Reshaping a nanobody against a Clostridium phage tail fibre protein

An aspartate on a loop of the target sat at the centre of this site, ringed by nanobody side chains. The target was a Clostridium protein containing a phage tail fibre N-terminal domain, possibly represented here by just one domain. All structures and changes in binding were computed predictions, and none was measured in the lab.

The target sequence was: MAEIITSITTNKARQKLAKSHYSGSTVPKITMAGWGTGGVDINGDVIKPSSAAAQVAGEIIKNKIKTSTLSQDGLSVIFTAELMPGEAGVLNQKISTVGLYDEEGDLVLIKNFTPKQMDTDSKITIECTEQF

The starting nanobody, numbered sequentially along its chain, was: EVQLLESGGGEVQPGGSLRLSCAASGFTISNSIMSWYRQAPGKQREWVSTIFDDGTTFYAESVKGRFTISRDNAKNTLYLQMSSLRAEDTAVYYCATKLRSRSGGITFKIRRYWGQGTLVTVKP

This is the structural model for those sequences.
């Protein structure tokens, strides 16, 4: 089955960037990943995430971003988020969505993808790139 | 070509210990998720333990505290140290690996490759 991936930057994240240009406010760091089962419709098809979403759909758990790396040219940040089967509530779930949260608890980016069955030997590693 | 060759099986008395080995070739185990499974006669193959590429380990409840999974990356070899063996541990033990798969910035390992198995018999 072909892999389907769709992502969106949230309205809230865009609003914080606009406010930074308007008033000079600081844009918060992205620190957490939320993982959920709601990246699909009732038929199991990957859906487009809503830019108005405040929380990952069907969120089971949040965990810390594993790594973040500023690109050499300074124009993008690559975030690595990782989910292990031993984390609370994860085993035997079909994970289809991940979202990145900033340190203020606001959702910045959502990525929906073809469901991944979390067996005892499963791990999901996702690279999310923010380009500016 | 991926190959997994188990060894170290045999007969042991209840309460005894045994160390299983799995020699891997065709890939580097430090970049892989490695697992032990077992299959008793007439039963389905069941998961025993996993060691992830970062060294994190995970165990089935039935073996927790008695079995230890480990690896030697220099020898490209996976181990299962079994202690306090019981009759219900009698099974063919299989080494398994999931190899790296990457699509669209997502790494999720799907396909398992299996060894031929090594028999462990715990006798009365």
């Amino acid at each position: 089955m072909a892999e389907i991936i769709t992502s969106i930057t949230t309205n809230k994240a865009r609003q914080k960037l606009a406010k930074s240009h308007y008033s000079g406010s600081t844009v918060p760091k992205i620190t957490m990943a939320g993982w959920g089962t709601g990246g699909v419709d009732i038929n199991g098809d990957v859906i487009k995430p809503s830019s108005a979403a405040a929380q990952v759909a069907g969120e089971i758990i949040k965990n810390k971003i594993k790594t973040s790396t500023l690109s050499q040219d300074g124009l993008s940040v690559i975030f690595t988020a990782e989910l292990m089967p031993g984390e609370a509530g994860v085993l035997n779930q079909k994970i289809s969505t991940v979202g990145l949260y900033d340190e203020e608890g606001d959702l910045v980016l959502i990525k929906n993808f073809t469901p991944k069955q979390m067996d005892t030997d499963s791990k999901i590693t996702i690279e999310c790139t923010e380009q500016f | 070509e991926v190959q997994l060759l188990e060894s170290g099986g045999g007969e042991v008395q209840p309460g005894g210990s045994l160390r299983l080995s799995c020699a891997a070739s065709g890939f580097t185990i430090s970049n892989s998720i490695m697992s032990w499974y077992r299959q008793a006669p007439g039963k389905q193959r069941e998961w025993v333990s996993t060691i992830f590429d970062d060294g994190t380990t995970f165990y089935a409840e039935s073996v927790k505290g008695r079995f230890t999974i480990s690896r030697d990356n220099a020898k490209n070899t996976l181990y299962l140290q079994m202690s306090s063996l019981r009759a219900e541990d009698t099974a063919v033990y299989y080494c398994a690996t999931k190899l790296r798969s990457r699509s669209g910035g997502i790494t999720f390992k799907i396909r398992r490759y299996w060894g031929q198995g090594t028999l462990v018999t715990v006798k009365p």

That aspartate, Asp121, formed salt bridges with the binder's Lys98 and Arg112 and a hydrogen bond with its framework Tyr37. The binder's CDR2 covered target Met84 and Pro85, while CDR3 paired backbone to backbone with the target strand carrying Thr125 and Glu127. Each round altered the best nanobody so far, the working design.

Round 1 tried I106R in CDR3, and the predicted effect was negative. The isoleucine had rested against target Ile5, Phe113 and Ile126, whereas arginine found no lasting partner. The pose shifted and the strand pairing was lost, perhaps because a long, charged side chain suited that hydrophobic patch poorly.

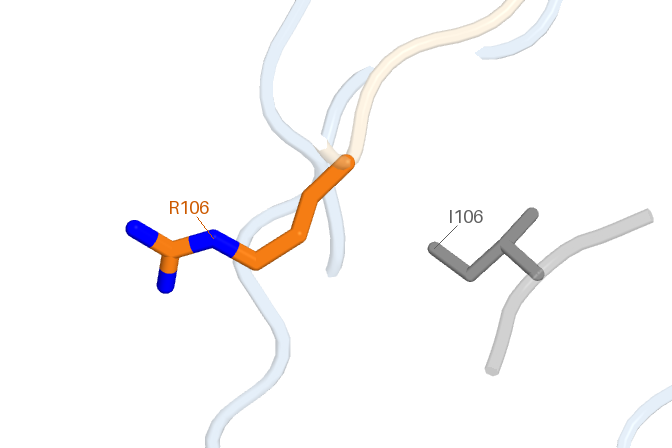
I106R is shown with the old binder laid onto the new pose, the old side chain gray and the new orange; target residues, blue in other close-ups, are too distant to appear. Here and below, any dashes link polar atoms that lie close in one sampled model; the discussion ignores those that don't recur across predictions.

Round 2 made F52W in CDR2, giving a far poorer predicted binder. Phe52 had nestled among target Met84, Pro85, Asp121 and Lys123. The variant could not be placed reliably, which suggested that the larger indole did not fit there.

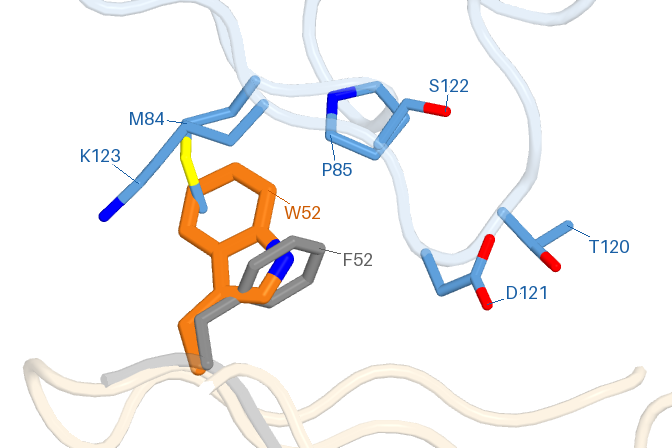
F52W is laid onto the earlier pose, beside target Met84, Pro85, Asp121 and Lys123.

Round 3 combined R100L/I106S/K109E in CDR3, and the variant was predicted to bind more tightly. Neither Arg100 nor Lys109 had held a steady contact. Now Leu100 grazed target Lys123, and Glu109 hydrogen-bonded to target Ser122 and the Lys123 backbone. Ser106 gave up target Ile5 and Phe113 but kept Ile126 and bonded to the Glu127 backbone, although binder Gly105 lost its own bond there. The new hydrogen bonds, or less positive charge near the target's lysines, may have helped. All three substitutions entered the working design, with their separate shares unknown.

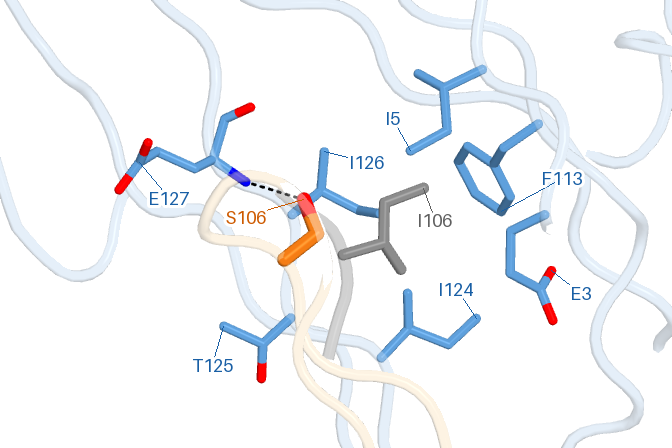
I106S is shown with target Ile5, Phe113, Ile126 and Glu127.

Round 4 brought S35R/F52W/F58Y to CDR1 and CDR2, with a strongly negative predicted effect. Ser35 had lain at the edge of target Asp121, and Phe58 against Gly86. No dependable complex emerged. F52W had already caused this alone, so little could be learned about its companions.

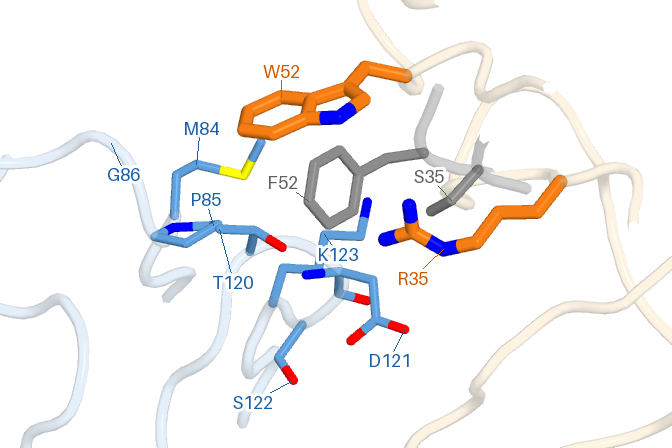
F52W and S35R are shown with target Met84, Pro85, Asp121 and Lys123.

In round 5, K98N in CDR3 was predicted to bind far more weakly. Lys98 had supplied a salt bridge to target Asp121 and a hydrogen bond to Ser122. With asparagine the pose became uncertain, probably because this shorter, neutral side chain could replace neither the reach nor the charge.

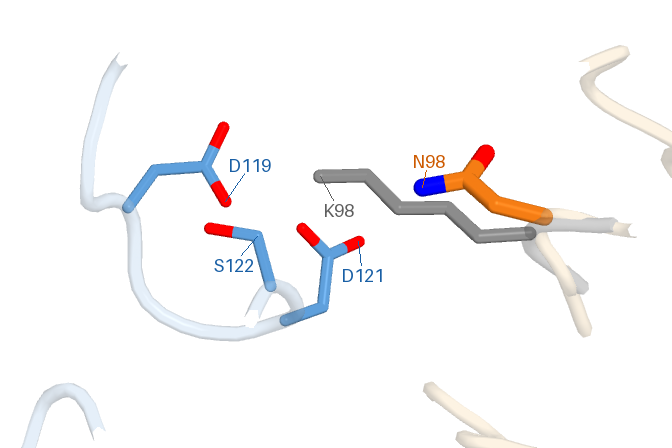
K98N is shown with target Asp119, Asp121 and Ser122.

Round 6 tested S103V in CDR3, and predicted binding was essentially unchanged. Neither side chain engaged the target steadily. Binder Lys98 gained a hydrogen bond to the target's Asp121 backbone without evident benefit, and the serine stayed.

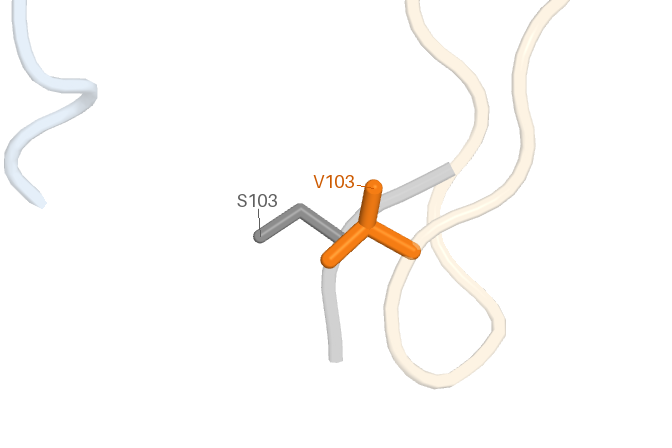
S103V is shown with no target residue near enough to draw.

Round 7 introduced D54T/F108Y/I110T and produced a better predicted binder. In CDR2, Asp54 had sat close to the like charge of target Glu82, while neutral Thr54 merely brushed Lys66, Glu82 and Lys123. In CDR3, Tyr108 kept the contact with target Glu3 but lost Lys116, and position 110 still had no partner. Binder Gly105 regained its backbone bond, while Ser106 and Glu109 each lost a hydrogen bond. Relief of repulsion was a plausible explanation, though D54T was not tested alone. The set was carried forward.

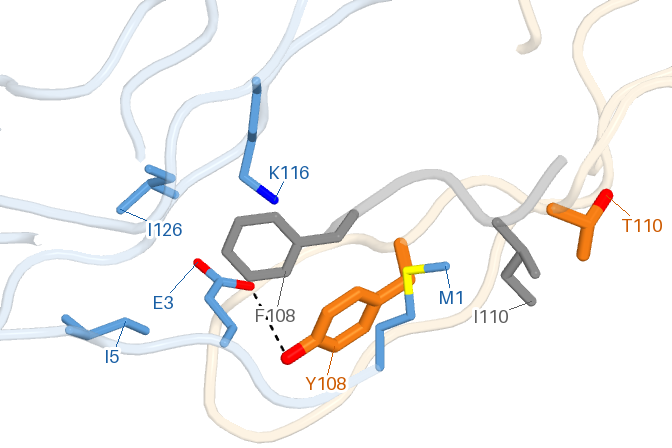
F108Y and I110T are shown with target Glu3, Ile5, Lys116 and Ile126.

For F52G/D53E/S106T in round 8, the predicted effect was strongly negative. Glycine removed the ring lying against target Met84 and Pro85, glutamate lengthened the side chain paired with target Lys123, and threonine enlarged a residue only lightly in contact. Loss of the ring seemed the likeliest cause, but there was no reliable pose to confirm it.

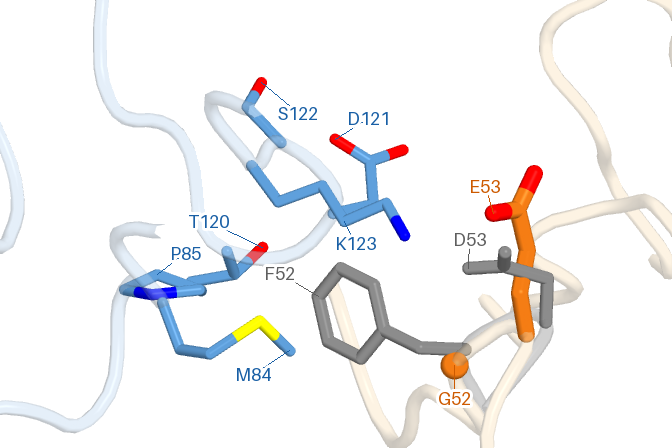
F52G and D53E are laid onto the earlier pose, near target Met84, Pro85, Asp121 and Lys123.

Round 9 made T54D/L100Y/E109R, a far poorer predicted binder. It restored the acid that had faced target Glu82, added bulk where Leu100 had skimmed Lys123, and reversed the charge that had accepted a hydrogen bond from the Lys123 backbone. Any of these might have explained why the nanobody found no convincing placement.

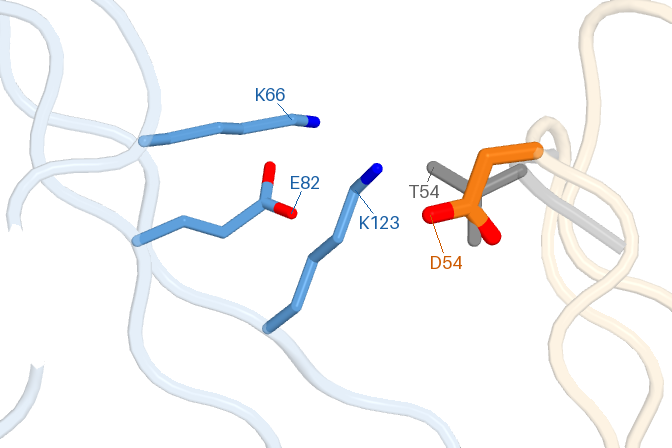
T54D is shown with target Lys66, Glu82 and Lys123.

Round 10 changed CDR2 with T50H/F52T/F58W, and the variant was predicted to bind much more weakly. Thr50 had touched target Asp121, and Phe58 had covered Pro85, Gly86 and Thr120. Enlarging both while shrinking Phe52 presumably spoiled the fit against these loops, though the new geometry could not be trusted.

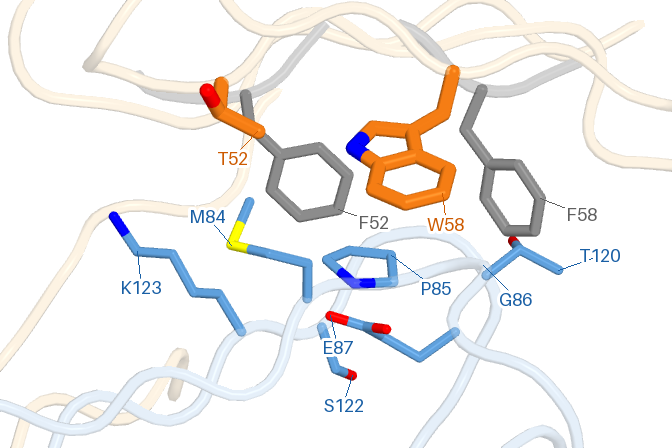
F52T and F58W are shown with target Met84, Pro85, Gly86 and Thr120.

Round 11, I33F/S106G/E109H, had a large negative predicted effect. Ile33 in CDR1 had leaned on target Asp121, where a phenyl ring may have been too bulky. Glycine could also have loosened CDR3, and histidine removed the carboxylate bonded to the target's Lys123 backbone. The complex was too uncertain to distinguish these possibilities.

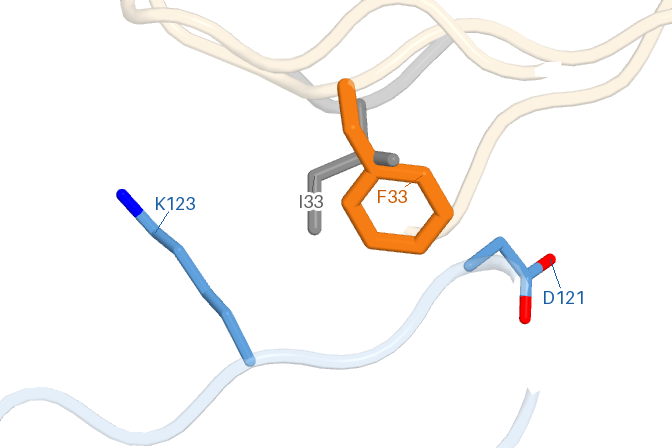
I33F is laid onto the earlier pose, beside target Asp121 and Lys123.

Round 12 put L100K/S106I/E109K into CDR3 and gave a much poorer predicted binder. Ile106 recovered target Ile5, Phe113 and Ile126, and binder Tyr108 traded target Glu3 for Lys116, Gln117 and Ile124. Neither new lysine found a stable partner, however, and the Glu109 contacts vanished. The restored hydrophobic packing apparently could not offset that loss and the added positive charge.

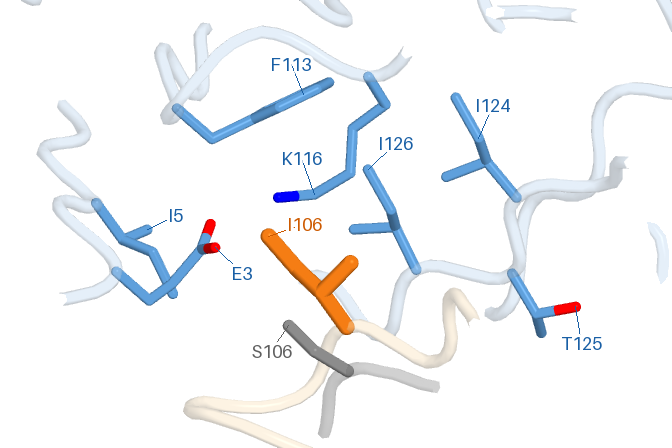
S106I is shown with target Ile5, Phe113, Lys116 and Ile126.

With T50D/F58L/E109K in round 13, the nanobody was predicted to bind far more weakly. An acid replaced the threonine beside target Asp121, leucine replaced the ring over Pro85 and Gly86, and lysine again displaced binder Glu109. No credible pose remained, and either charge change could have been responsible.

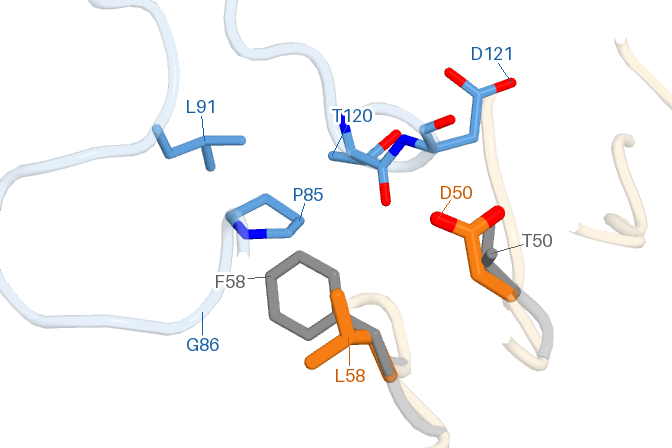
F58L and T50D are laid onto the earlier pose, near target Pro85, Gly86, Thr120 and Asp121.

Round 14 tried T56D/F58L in CDR2, and the predicted effect was positive. Asp56 lay against target Met84 as threonine had, while Leu58 kept only Thr120 of the ring's former partners. Elsewhere, binder Glu109 gained a salt bridge to target Lys116. The local contacts did not explain the gain, but it suggested that leucine had not been the main problem in round 13. Both substitutions joined the working design.

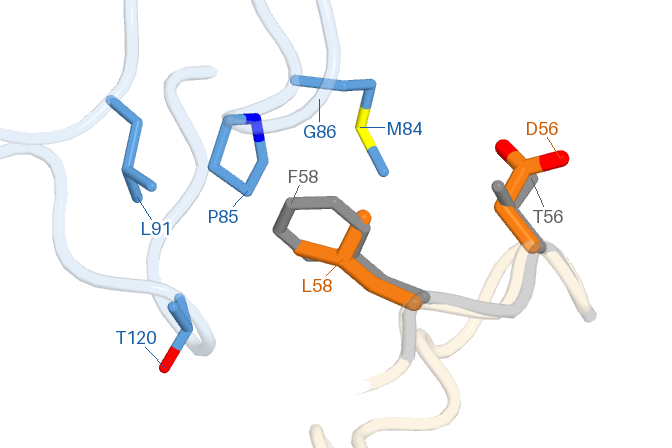
F58L and T56D are shown with target Met84, Pro85, Gly86 and Thr120.

Round 15 made T107I in CDR3, yielding a better predicted binder. Threonine's side-chain hydrogen bond to target Thr125 disappeared, while the backbone pairing and packing with that residue survived. Isoleucine is also branched and well suited to strands, and its larger nonpolar surface may have fitted better. It was kept.

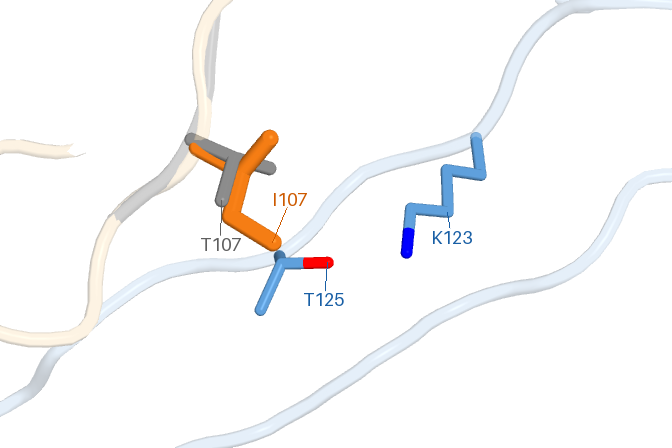
T107I is shown with target Lys123 and Thr125.

In round 16, Y108K in CDR3 had a strongly negative predicted effect. Tyr108 had made only glancing contact with target Glu3 and Ile5, too little to explain why the variant lacked a reliable pose. The ring may have supported the loop's shape, or the extra positive charge may have been unwelcome.

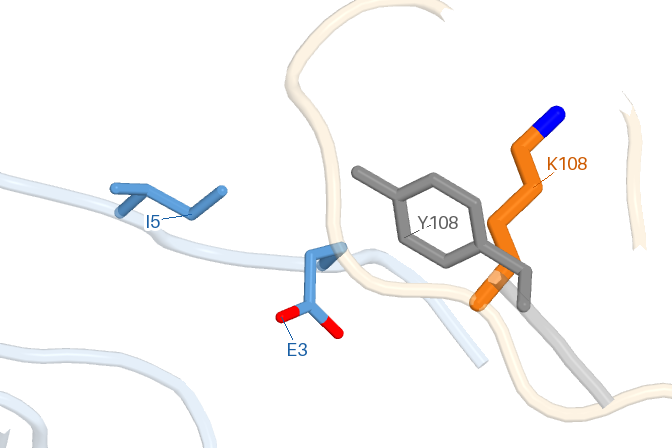
Y108K is shown with target Glu3 and Ile5.

The best design overall was therefore the one from round 15, carrying D54T/T56D/F58L/R100L/I106S/T107I/F108Y/K109E/I110T. It was a far better predicted binder than the starting nanobody, with a confidently modelled interface.

Its sequence was: EVQLLESGGGEVQPGGSLRLSCAASGFTISNSIMSWYRQAPGKQREWVSTIFDTGDTLYAESVKGRFTISRDNAKNTLYLQMSSLRAEDTAVYYCATKLLSRSGGSIYETRRYWGQGTLVTVKP

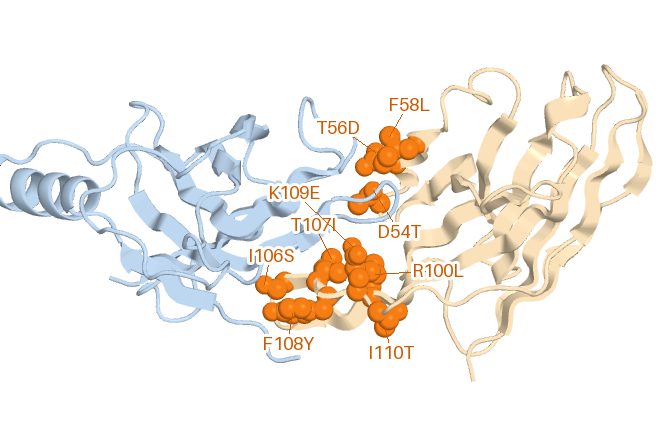
The final complex is shown with the target pale blue, the binder pale orange and the side chains that differ from the start as orange spheres.

So what did this target want? The predictions favored a binder that enclosed target Asp121, with positive charges at Lys98 and Arg112, a hydrogen bond from Tyr37, and compact packing from Ile33 and Thr50. Of these, only Lys98 was tested alone. They also favored phenylalanine at binder position 52, beside the salt bridge from Asp53 to target Lys123, while leucine sufficed at 58, lying over target Pro85 and Gly86 in the final model.

Along the target strand, the preference was for backbone pairing through Ile107, followed by an aromatic residue at 108. Combined substitutions pointed, less directly, to glutamate at 109 for target Lys116 and the Lys123 backbone, and to a neutral residue at 54 near target Glu82. The predictions disfavored resizing Phe52, removing the Lys98 charge, and every variant that introduced a basic residue at binder position 100, 106, 108 or 109.